Interviewer: A tyrosine in a loop of our target, a flavodoxin from Bacillota, meets the middle of a helix in the starting minibinder.

The target sequence is: MNALIICESVHHDNTYKIAKVIAEAIGAKLCRPDEVEAGVIETYDLIGFGSGIYYGKHHEKLYRLIEDADIKGKNVFVFSTSGMGKETYNKALIDYVESKGANVKGSFACKGYDTYSIFKLIGGIAKGHPDDMDMEKAKSFAKTFIESDL

The starting binder is: GFIRDAIRLFEDAEAAPDPYEALEQSYKAVENMAYAIGDAMEAAGNLGDPEGLHNLRIASTVMRTINRALDDPNADLEAVIREILRYLRRELAQ

A model of the two together, with the target as the first chain:
Amino acid sequence: MNALIICESVHHDNTYKIAKVIAEAIGAKLCRPDEVEAGVIETYDLIGFGSGIYYGKHHEKLYRLIEDADIKGKNVFVFSTSGMGKETYNKALIDYVESKGANVKGSFACKGYDTYSIFKLIGGIAKGHPDDMDMEKAKSFAKTFIESDL
Amino acid sequence: GFIRDAIRLFEDAEAAPDPYEALEQSYKAVENMAYAIGDAMEAAGNLGDPEGLHNLRIASTVMRTINRALDDPNADLEAVIREILRYLRRELAQ
């Protein structure tokens, strides 16, 4: 299986920590949106998209990269970190990639303060996350792609 | 402003039939308002704005309170909404 994970992580690298655990579990290449061209994405069998949540949605850099990519028929997964860590934050990006013809194979979310430096100055939301339990959940999520023989 | 808008938000949450869903939606609304405050401070070049920092601290307190409540299966969520309203009304009176 040839896998790529594209992760935008702005502050504290908390989303990147999750992306690294997933990448290690499935042997994926890990990059930022600015480090990959849309045409390269098309050469992978499984593509993961992840970021923190900003105004209820994933980072706009992911949306811009996907806009230029041909992901029709591609297997995709989505992940995020946020103050509440709810998978419902992934819905907008899932809907977007499905509108481009991708097959969403899974979704993961956990708590993680990765977005706004202002919250750091006044006391973080979801301090201590991602924690060891979040990392184990991310690893377990990742292993589902190996076991499903994508 | 922010405190008045937050009070209206939680008054609506208090009236809602599902307090879990209401708090989850209220958290998301407060989070968006906090991003807007931070963005406005950045655009003005004034990350030290006392009013902005005060409102962000209130937003952070509310968001942390909701997170703890939604993670606690024994929480009285209607009481949490009333607690948040009491807090916001005190902050407005200052």
């Amino acid at each position: 299986m040839n896998a790529l994970i594209i992760c935008e992580s702005v502050h504290h690298d908390n989303t990147y920590k999750i992306a690294k655990v997933i990448a290690e579990a499935i042997g994926a290449k890990l990059c930022r949106p600015d480090e990959v061209e849309a045409g390269v994405i098309e050469t992978y069998d499984l593509i993961g998209f992840g970021s923190g949540i900003y105004y209820g949605k994933h980072h706009e850099k992911l949306y811009r990269l996907i806009e230029d990519a041909d992901i029709k028929g591609k297997n995709v997964f989505v992940f995020s970190t946020s103050g509440m860590g709810k998978e419902t934050y992934n819905k907008a990006l899932i809907d977007y990639v499905e509108s481009k013809g991708a097959n969403v194979k899974g979704s993961f979310a956990c708590k993680g303060y990765d977005t706004y430096s202002i919250f750091k100055l006044i006391g973080g939301i979801a301090k201590g996350h991602p924690d060891d339990m979040d990392m184990e959940k991310a690893k377990s999520f990742a292993k589902t792609f190996i076991e499903s023989d994508l | 402003g922010f405190i008045r808008d937050a009070i209206r938000l939680f008054e609506d949450a208090e009236a809602a039939p599902d307090p879990y869903e209401a708090l989850e939606q209220s958290y998301k609304a407060v989070e968006n308002m906090a991003y807007a405050i931070g963005d406005a401070m950045e655009a003005a070049g004034n990350l030290g704005d006392p009013e902005g920092l005060h409102n962000l601290r209130i937003a952070s307190t509310v968001m942390r309170t909701i997170n703890r409540a939604l993670d606690d299966p024994n929480a009285d969520l209607e009481a949490v909404i009333r607690e948040i309203l009491r807090y916001l009304r005190r902050e407005l009176a200052q």

Where do they touch?

Designer: That tyrosine is the target's Tyr55, against binder helix 2. Helix 3 reaches the target's Ile122, Ile125 and Lys111. All structures and binding outcomes here are computed predictions, not measurements. Each step mutates the reference, the best binder so far.

Interviewer: Suppose someone changes Met63 to Ile. Is that an upgrade?

Designer: No, a predicted downgrade. Both side chains lie against the target's Ile125 from helix 3. Elsewhere, hydrogen bonds to the target's Thr88 and Tyr89 give way to others with Tyr113 and Lys111. Branched isoleucine may fit less easily than flexible methionine, which stays.

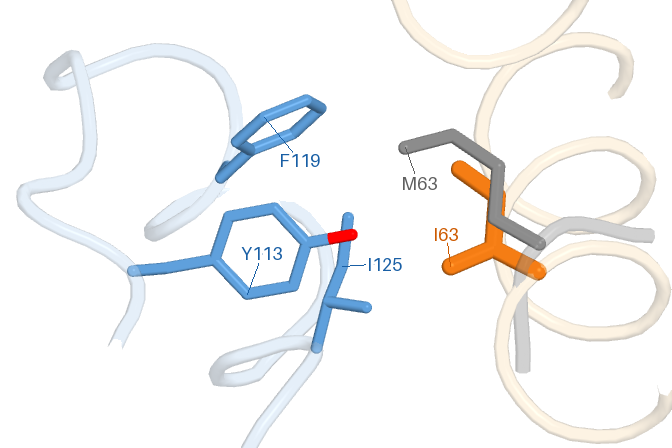
Met63 to Ile near target Tyr113, Phe119 and Ile125, with the old side chain gray, the new one orange and target residues blue. The close-ups each come from a single predicted structure, whose polar contacts are dashed; the text goes by what most predictions agree on, which may be fewer bonds.

Interviewer: Are Asn32 to Ile, Tyr35 to Phe, Asp39 to Val and Asn67 to Tyr together likely to harm binding?

Designer: Yes, likely very harmful, with no reliable placement of the binder. In the reference, binder Asn32, Tyr35 and Asp39 surround the target's Tyr55, while binder Tyr35 and Asn67 hydrogen bond to the target backbone at Ile53 and Gly83. Losing polar groups may matter, but no mutation can be singled out.

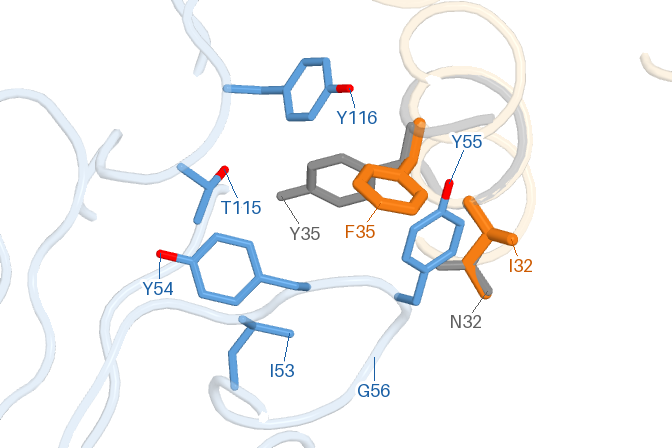
Tyr35 to Phe and Asn32 to Ile, laid onto the earlier pose, near target Ile53, Tyr54, Tyr55 and Thr115.

Interviewer: Does Asp71 to Asn weaken or strengthen the association?

Designer: It weakens it in the prediction, and the pose becomes uncertain. Asp71, on helix 3, forms a salt bridge with the target's Lys111. Asparagine is similar in shape but neutral, which suggests the charge matters. Asp71 stays.

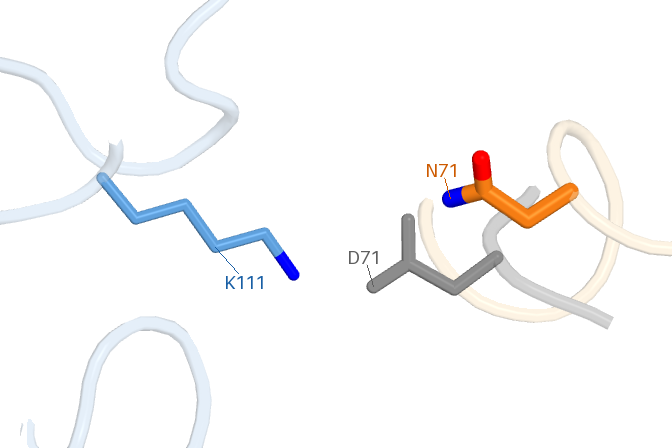
Asp71 to Asn beside target Lys111.

Interviewer: How would you describe the impact of Ser60 to Val?

Designer: Positive, most likely. This helix 3 serine touches the target's Ile122 and hydrogen bonds to its Gly123 backbone. Valine gives up that bond but nestles among the target's Phe119, Ile122 and Ile125, a greasy patch that probably prefers a small hydrophobic group. Binder Arg64 also gains a bond to the target's Gly124 backbone. This becomes the reference.

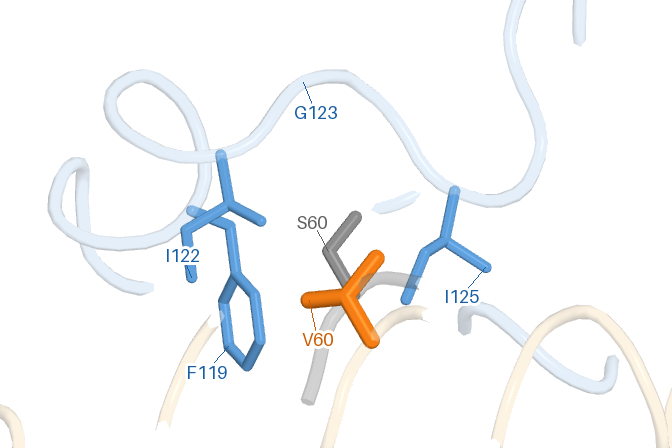
Ser60 to Val among target Phe119, Ile122, Gly123 and Ile125.

Interviewer: Would Glu31 to Tyr, Asn32 to Ser, Leu56 to Tyr and Asn67 to Gly be an upgrade?

Designer: No, a large predicted downgrade, without a convincing complex. Binder Glu31 normally hydrogen bonds to the target's Tyr89 and Tyr113, and binder Leu56 rests on its Ile122. The asparagines contact the target's Tyr55 and Gly83. Any of these replacements could be responsible, and glycine may also loosen helix 3.

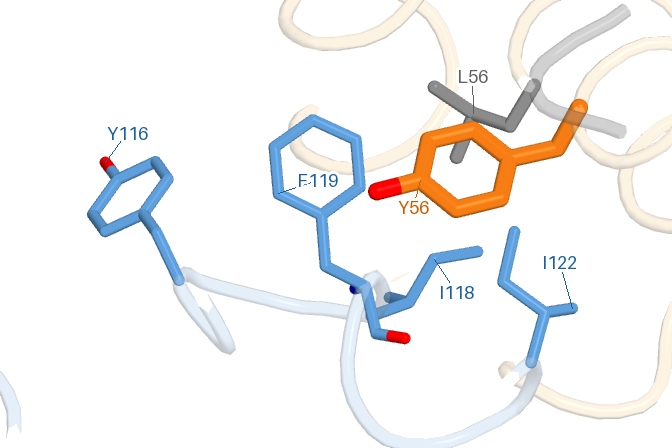
Leu56 to Tyr near target Tyr116, Ile118, Phe119 and Ile122.

Interviewer: Is Tyr35 to Leu with Arg64 to Gly likely to be harmful?

Designer: Yes, likely severely, and no dependable pose emerges. Binder Tyr35 sits against the target's Tyr55, Tyr116 and Phe119 and hydrogen bonds to its Ile53 and Thr115. Leucine has neither ring nor hydroxyl, and glycine cannot reach the target's Gly124 as arginine does. Either loss could contribute.

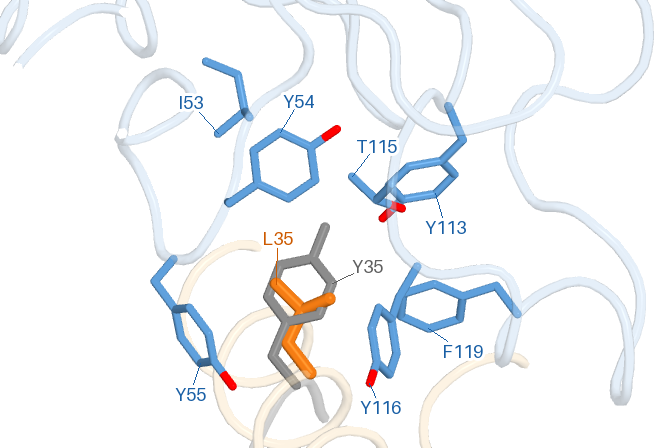
Tyr35 to Leu near target Ile53, Tyr55, Thr115, Tyr116 and Phe119.

Interviewer: Do Asp5 to Asn, Glu14 to Leu, Tyr35 to Phe and Arg64 to Gln weaken or strengthen binding?

Designer: They are predicted to weaken it greatly. The helix 1 positions, 5 and 14, make no lasting target contact either way. The binder shifts: its Phe35 touches the target's Tyr55 and Ile118 without the former hydrogen bonds, and its Gln64 lies on the target's Met84 instead of bonding to Gly124. The tyrosine hydroxyl may help set the pose, though this step cannot isolate it.

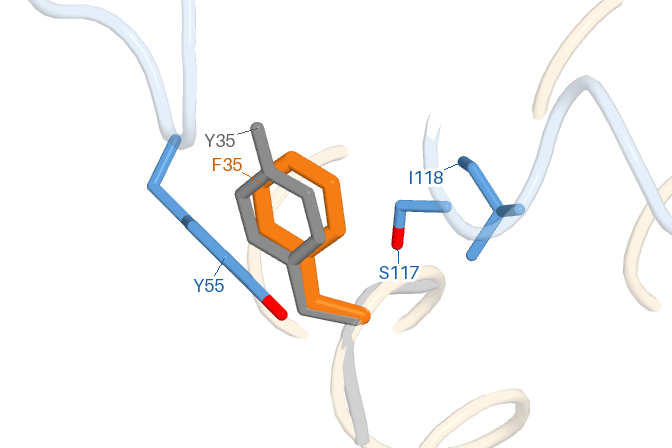
Tyr35 to Phe, with the old binder laid onto the new pose, near target Tyr55, Ser117 and Ile118.

Interviewer: What is the impact of Glu24 to Trp, Gly38 to Trp, Asp39 to Tyr and Val60 to Phe?

Designer: Strongly negative, most likely, with the binder's position unresolved. In the reference, binder Glu24 meets the target's Met84, Lys86 and Thr88, and Gly38 just grazes the target's Ile118. Adding aromatic bulk there, against the target's Tyr55 and in the patch that valine fills, plausibly overcrowds the interface.

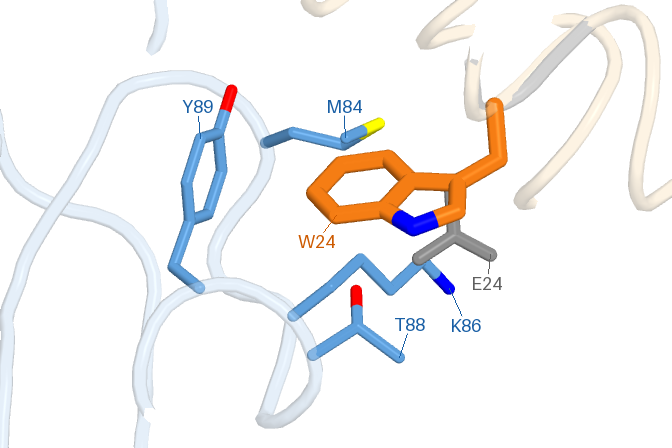
Glu24 to Trp, laid onto the earlier pose, near target Met84, Lys86, Thr88 and Tyr89.

Interviewer: Suppose we combine Lys28 to Arg, Glu31 to Gly, Arg57 to His and Arg64 to Tyr. An upgrade?

Designer: No, a steep computed downgrade, with no trustworthy pose. Binder Lys28 ordinarily contacts the target's Met84, Thr88 and Tyr89, while binder Arg57 only brushes the target's Ile122. Removing the hydrogen bonding side chains of binder Glu31 and Arg64 is a possible cause, but the effects are tangled together.

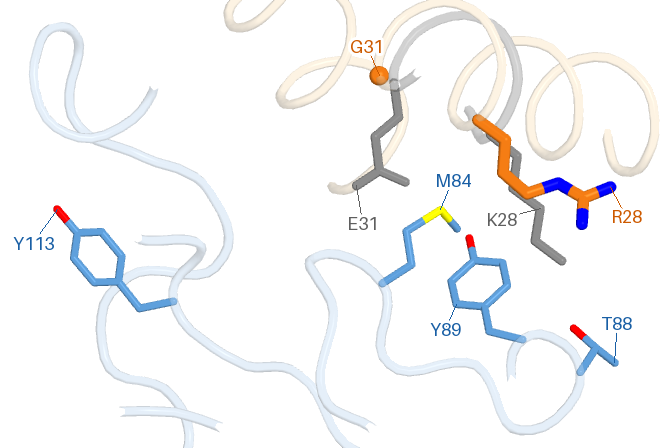
Lys28 to Arg and Glu31 to Gly near target Met84, Thr88, Tyr89 and Tyr113.

Interviewer: Is Glu24 to Ile with Thr61 to Arg likely to hurt?

Designer: No, it is likely beneficial. On helix 2, isoleucine drops glutamate's hydrogen bond to the target's Thr88 but stays on its Met84, a natural partner for a hydrophobic group. Binder position 61 has no steady contact before or after. Binder Tyr35 switches a hydrogen bond from the target's Thr115 to Asp114, although binder Glu31 now sits near that like charge. The contacts don't settle which mutation helps, and both enter the reference.

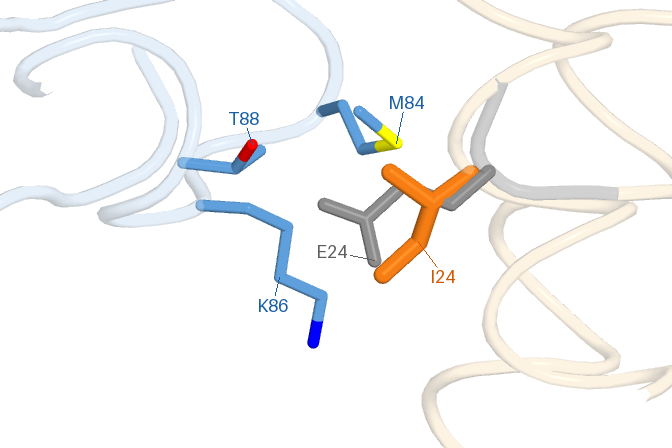
Glu24 to Ile beside target Met84, Lys86 and Thr88.

Interviewer: Does Leu70 to Asp weaken or strengthen the association?

Designer: It weakens it sharply in the model, leaving no credible pose. Leu70, on helix 3, leans on the target's Met84 and Lys86. Aspartate might seem to suit a lysine, but the result suggests this spot needs nonpolar bulk. Leucine stays.

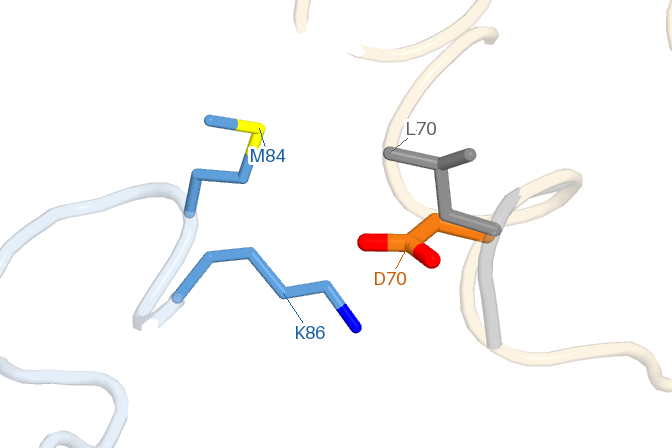
Leu70 to Asp, laid onto the earlier pose, beside target Met84 and Lys86.

Interviewer: How would you describe Phe10 to Gln, Lys28 to Met, Ala29 to Ser and Glu42 to Ile together?

Designer: Positive, most likely. Binder positions 10 and 29 make no regular target contact. On helix 2, Met28 keeps lysine's packing against the target's Met84, Thr88 and Tyr89, and Ile42 keeps glutamate's against its Ser117 and Ile118. Each sheds a charge and a hydrogen bond, which may suit these partly greasy surfaces. Binder Asp39 gains a bond to the target's Ser117. The credit belongs to the set, which becomes the reference.

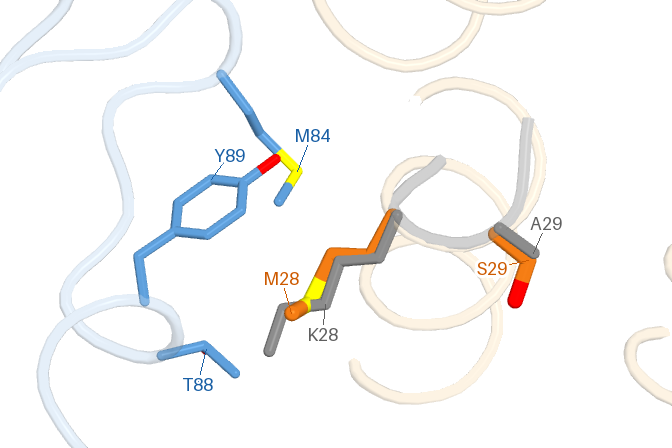
Lys28 to Met and Ala29 to Ser near target Met84, Thr88 and Tyr89.

Interviewer: Would Leu47 to Phe with Leu70 to Ala be an upgrade?

Designer: No, a major predicted downgrade. Binder loop position 47 only skims the target's Ile118 with either residue. Ala70 loses leucine's contact with the target's Met84 and scarcely reaches its Lys86, and binder Met28 also leaves that methionine. This fits a need for nonpolar bulk at 70, though Phe47 may contribute.

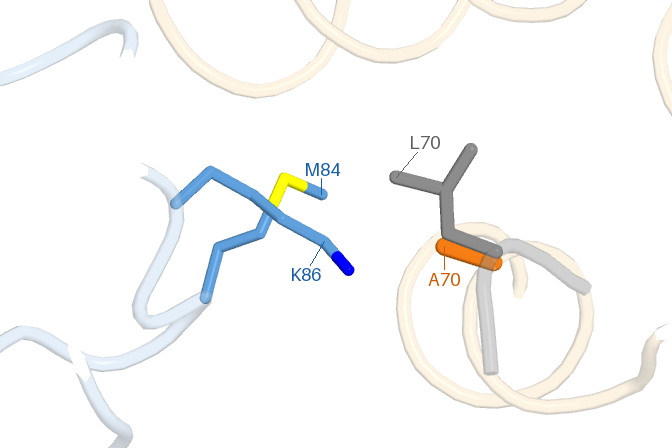
Leu70 to Ala beside target Met84 and Lys86.

Interviewer: Are Tyr27 to Met, Asp39 to Phe, Leu47 to Gln and Met63 to Phe likely to be harmful?

Designer: Yes, likely very harmful, and the complex is no longer well defined. Binder Tyr27 normally hydrogen bonds to the target's Met84 backbone, and binder Asp39 to its Tyr55, Tyr116 and Ser117. Their replacements lack those polar groups. Binder Leu47 is peripheral, but a ring at 63 could crowd the target's Phe119 and Ile125. The cause remains open.

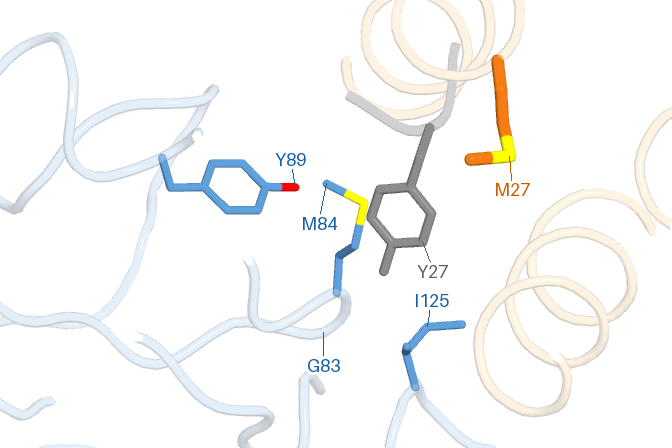
Tyr27 to Met, laid onto the earlier pose, near target Gly83, Met84, Tyr89 and Ile125.

Interviewer: Does Ala34 to Val with Asp71 to Glu weaken or strengthen binding?

Designer: It weakens predicted binding considerably. Valine still touches the target's Phe119, and glutamate keeps the salt bridge to its Lys111. However, binder Ile42 comes away from the target's Ser117 and Ile118, and binder Asp39 stops packing against the target's Tyr116. Either larger side chain might nudge helix 2 out of place.

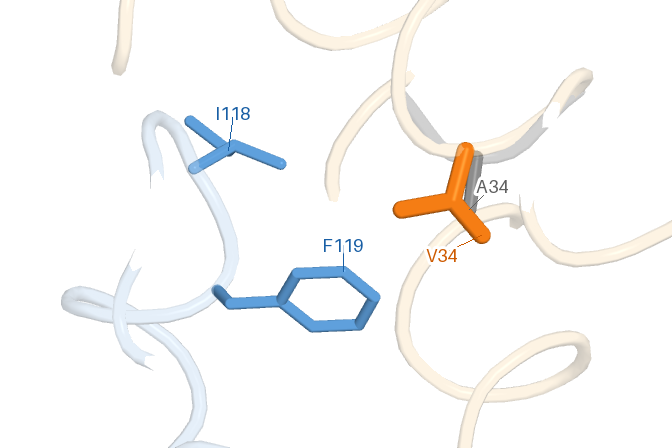
Ala34 to Val near target Ile118 and Phe119.

Interviewer: Which design comes out best?

Designer: The one carrying Phe10 to Gln, Glu24 to Ile, Lys28 to Met, Ala29 to Ser, Glu42 to Ile, Ser60 to Val and Thr61 to Arg. Its interface is modelled confidently, and its predicted binding is far better than the starting binder's.

Its sequence is: GFIRDAIRLQEDAEAAPDPYEALIQSYMSVENMAYAIGDAMIAAGNLGDPEGLHNLRIAVRVMRTINRALDDPNADLEAVIREILRYLRRELAQ

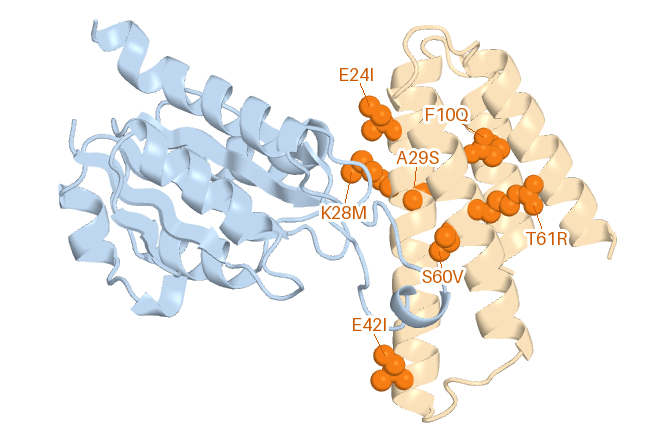
The final complex, with the target pale blue, the binder pale orange and side chains that differ from the start as orange spheres.

Interviewer: So what does this target want from a binder?

Designer: The predictions favor moderately sized hydrophobic groups on two patches. Binder Val60 and Met63 cover the target's Phe119, Ile122 and Ile125, while binder Ile24, Met28 and Leu70 gather around its Met84. Binder Ile42 adds cover at the target's Ile118. Of these, positions 60, 63 and 70 have support from single mutations.

They also favor a negative charge at binder position 71, facing the target's Lys111. On evidence from combined mutations, keep binder Tyr35 and Asp39 beside the target's Tyr55, and the hydrogen bonds of binder Tyr27, Glu31, Arg64 and Asn67. Avoid a charged or tiny residue at 70, isoleucine at 63, and piling aromatic rings into the interface.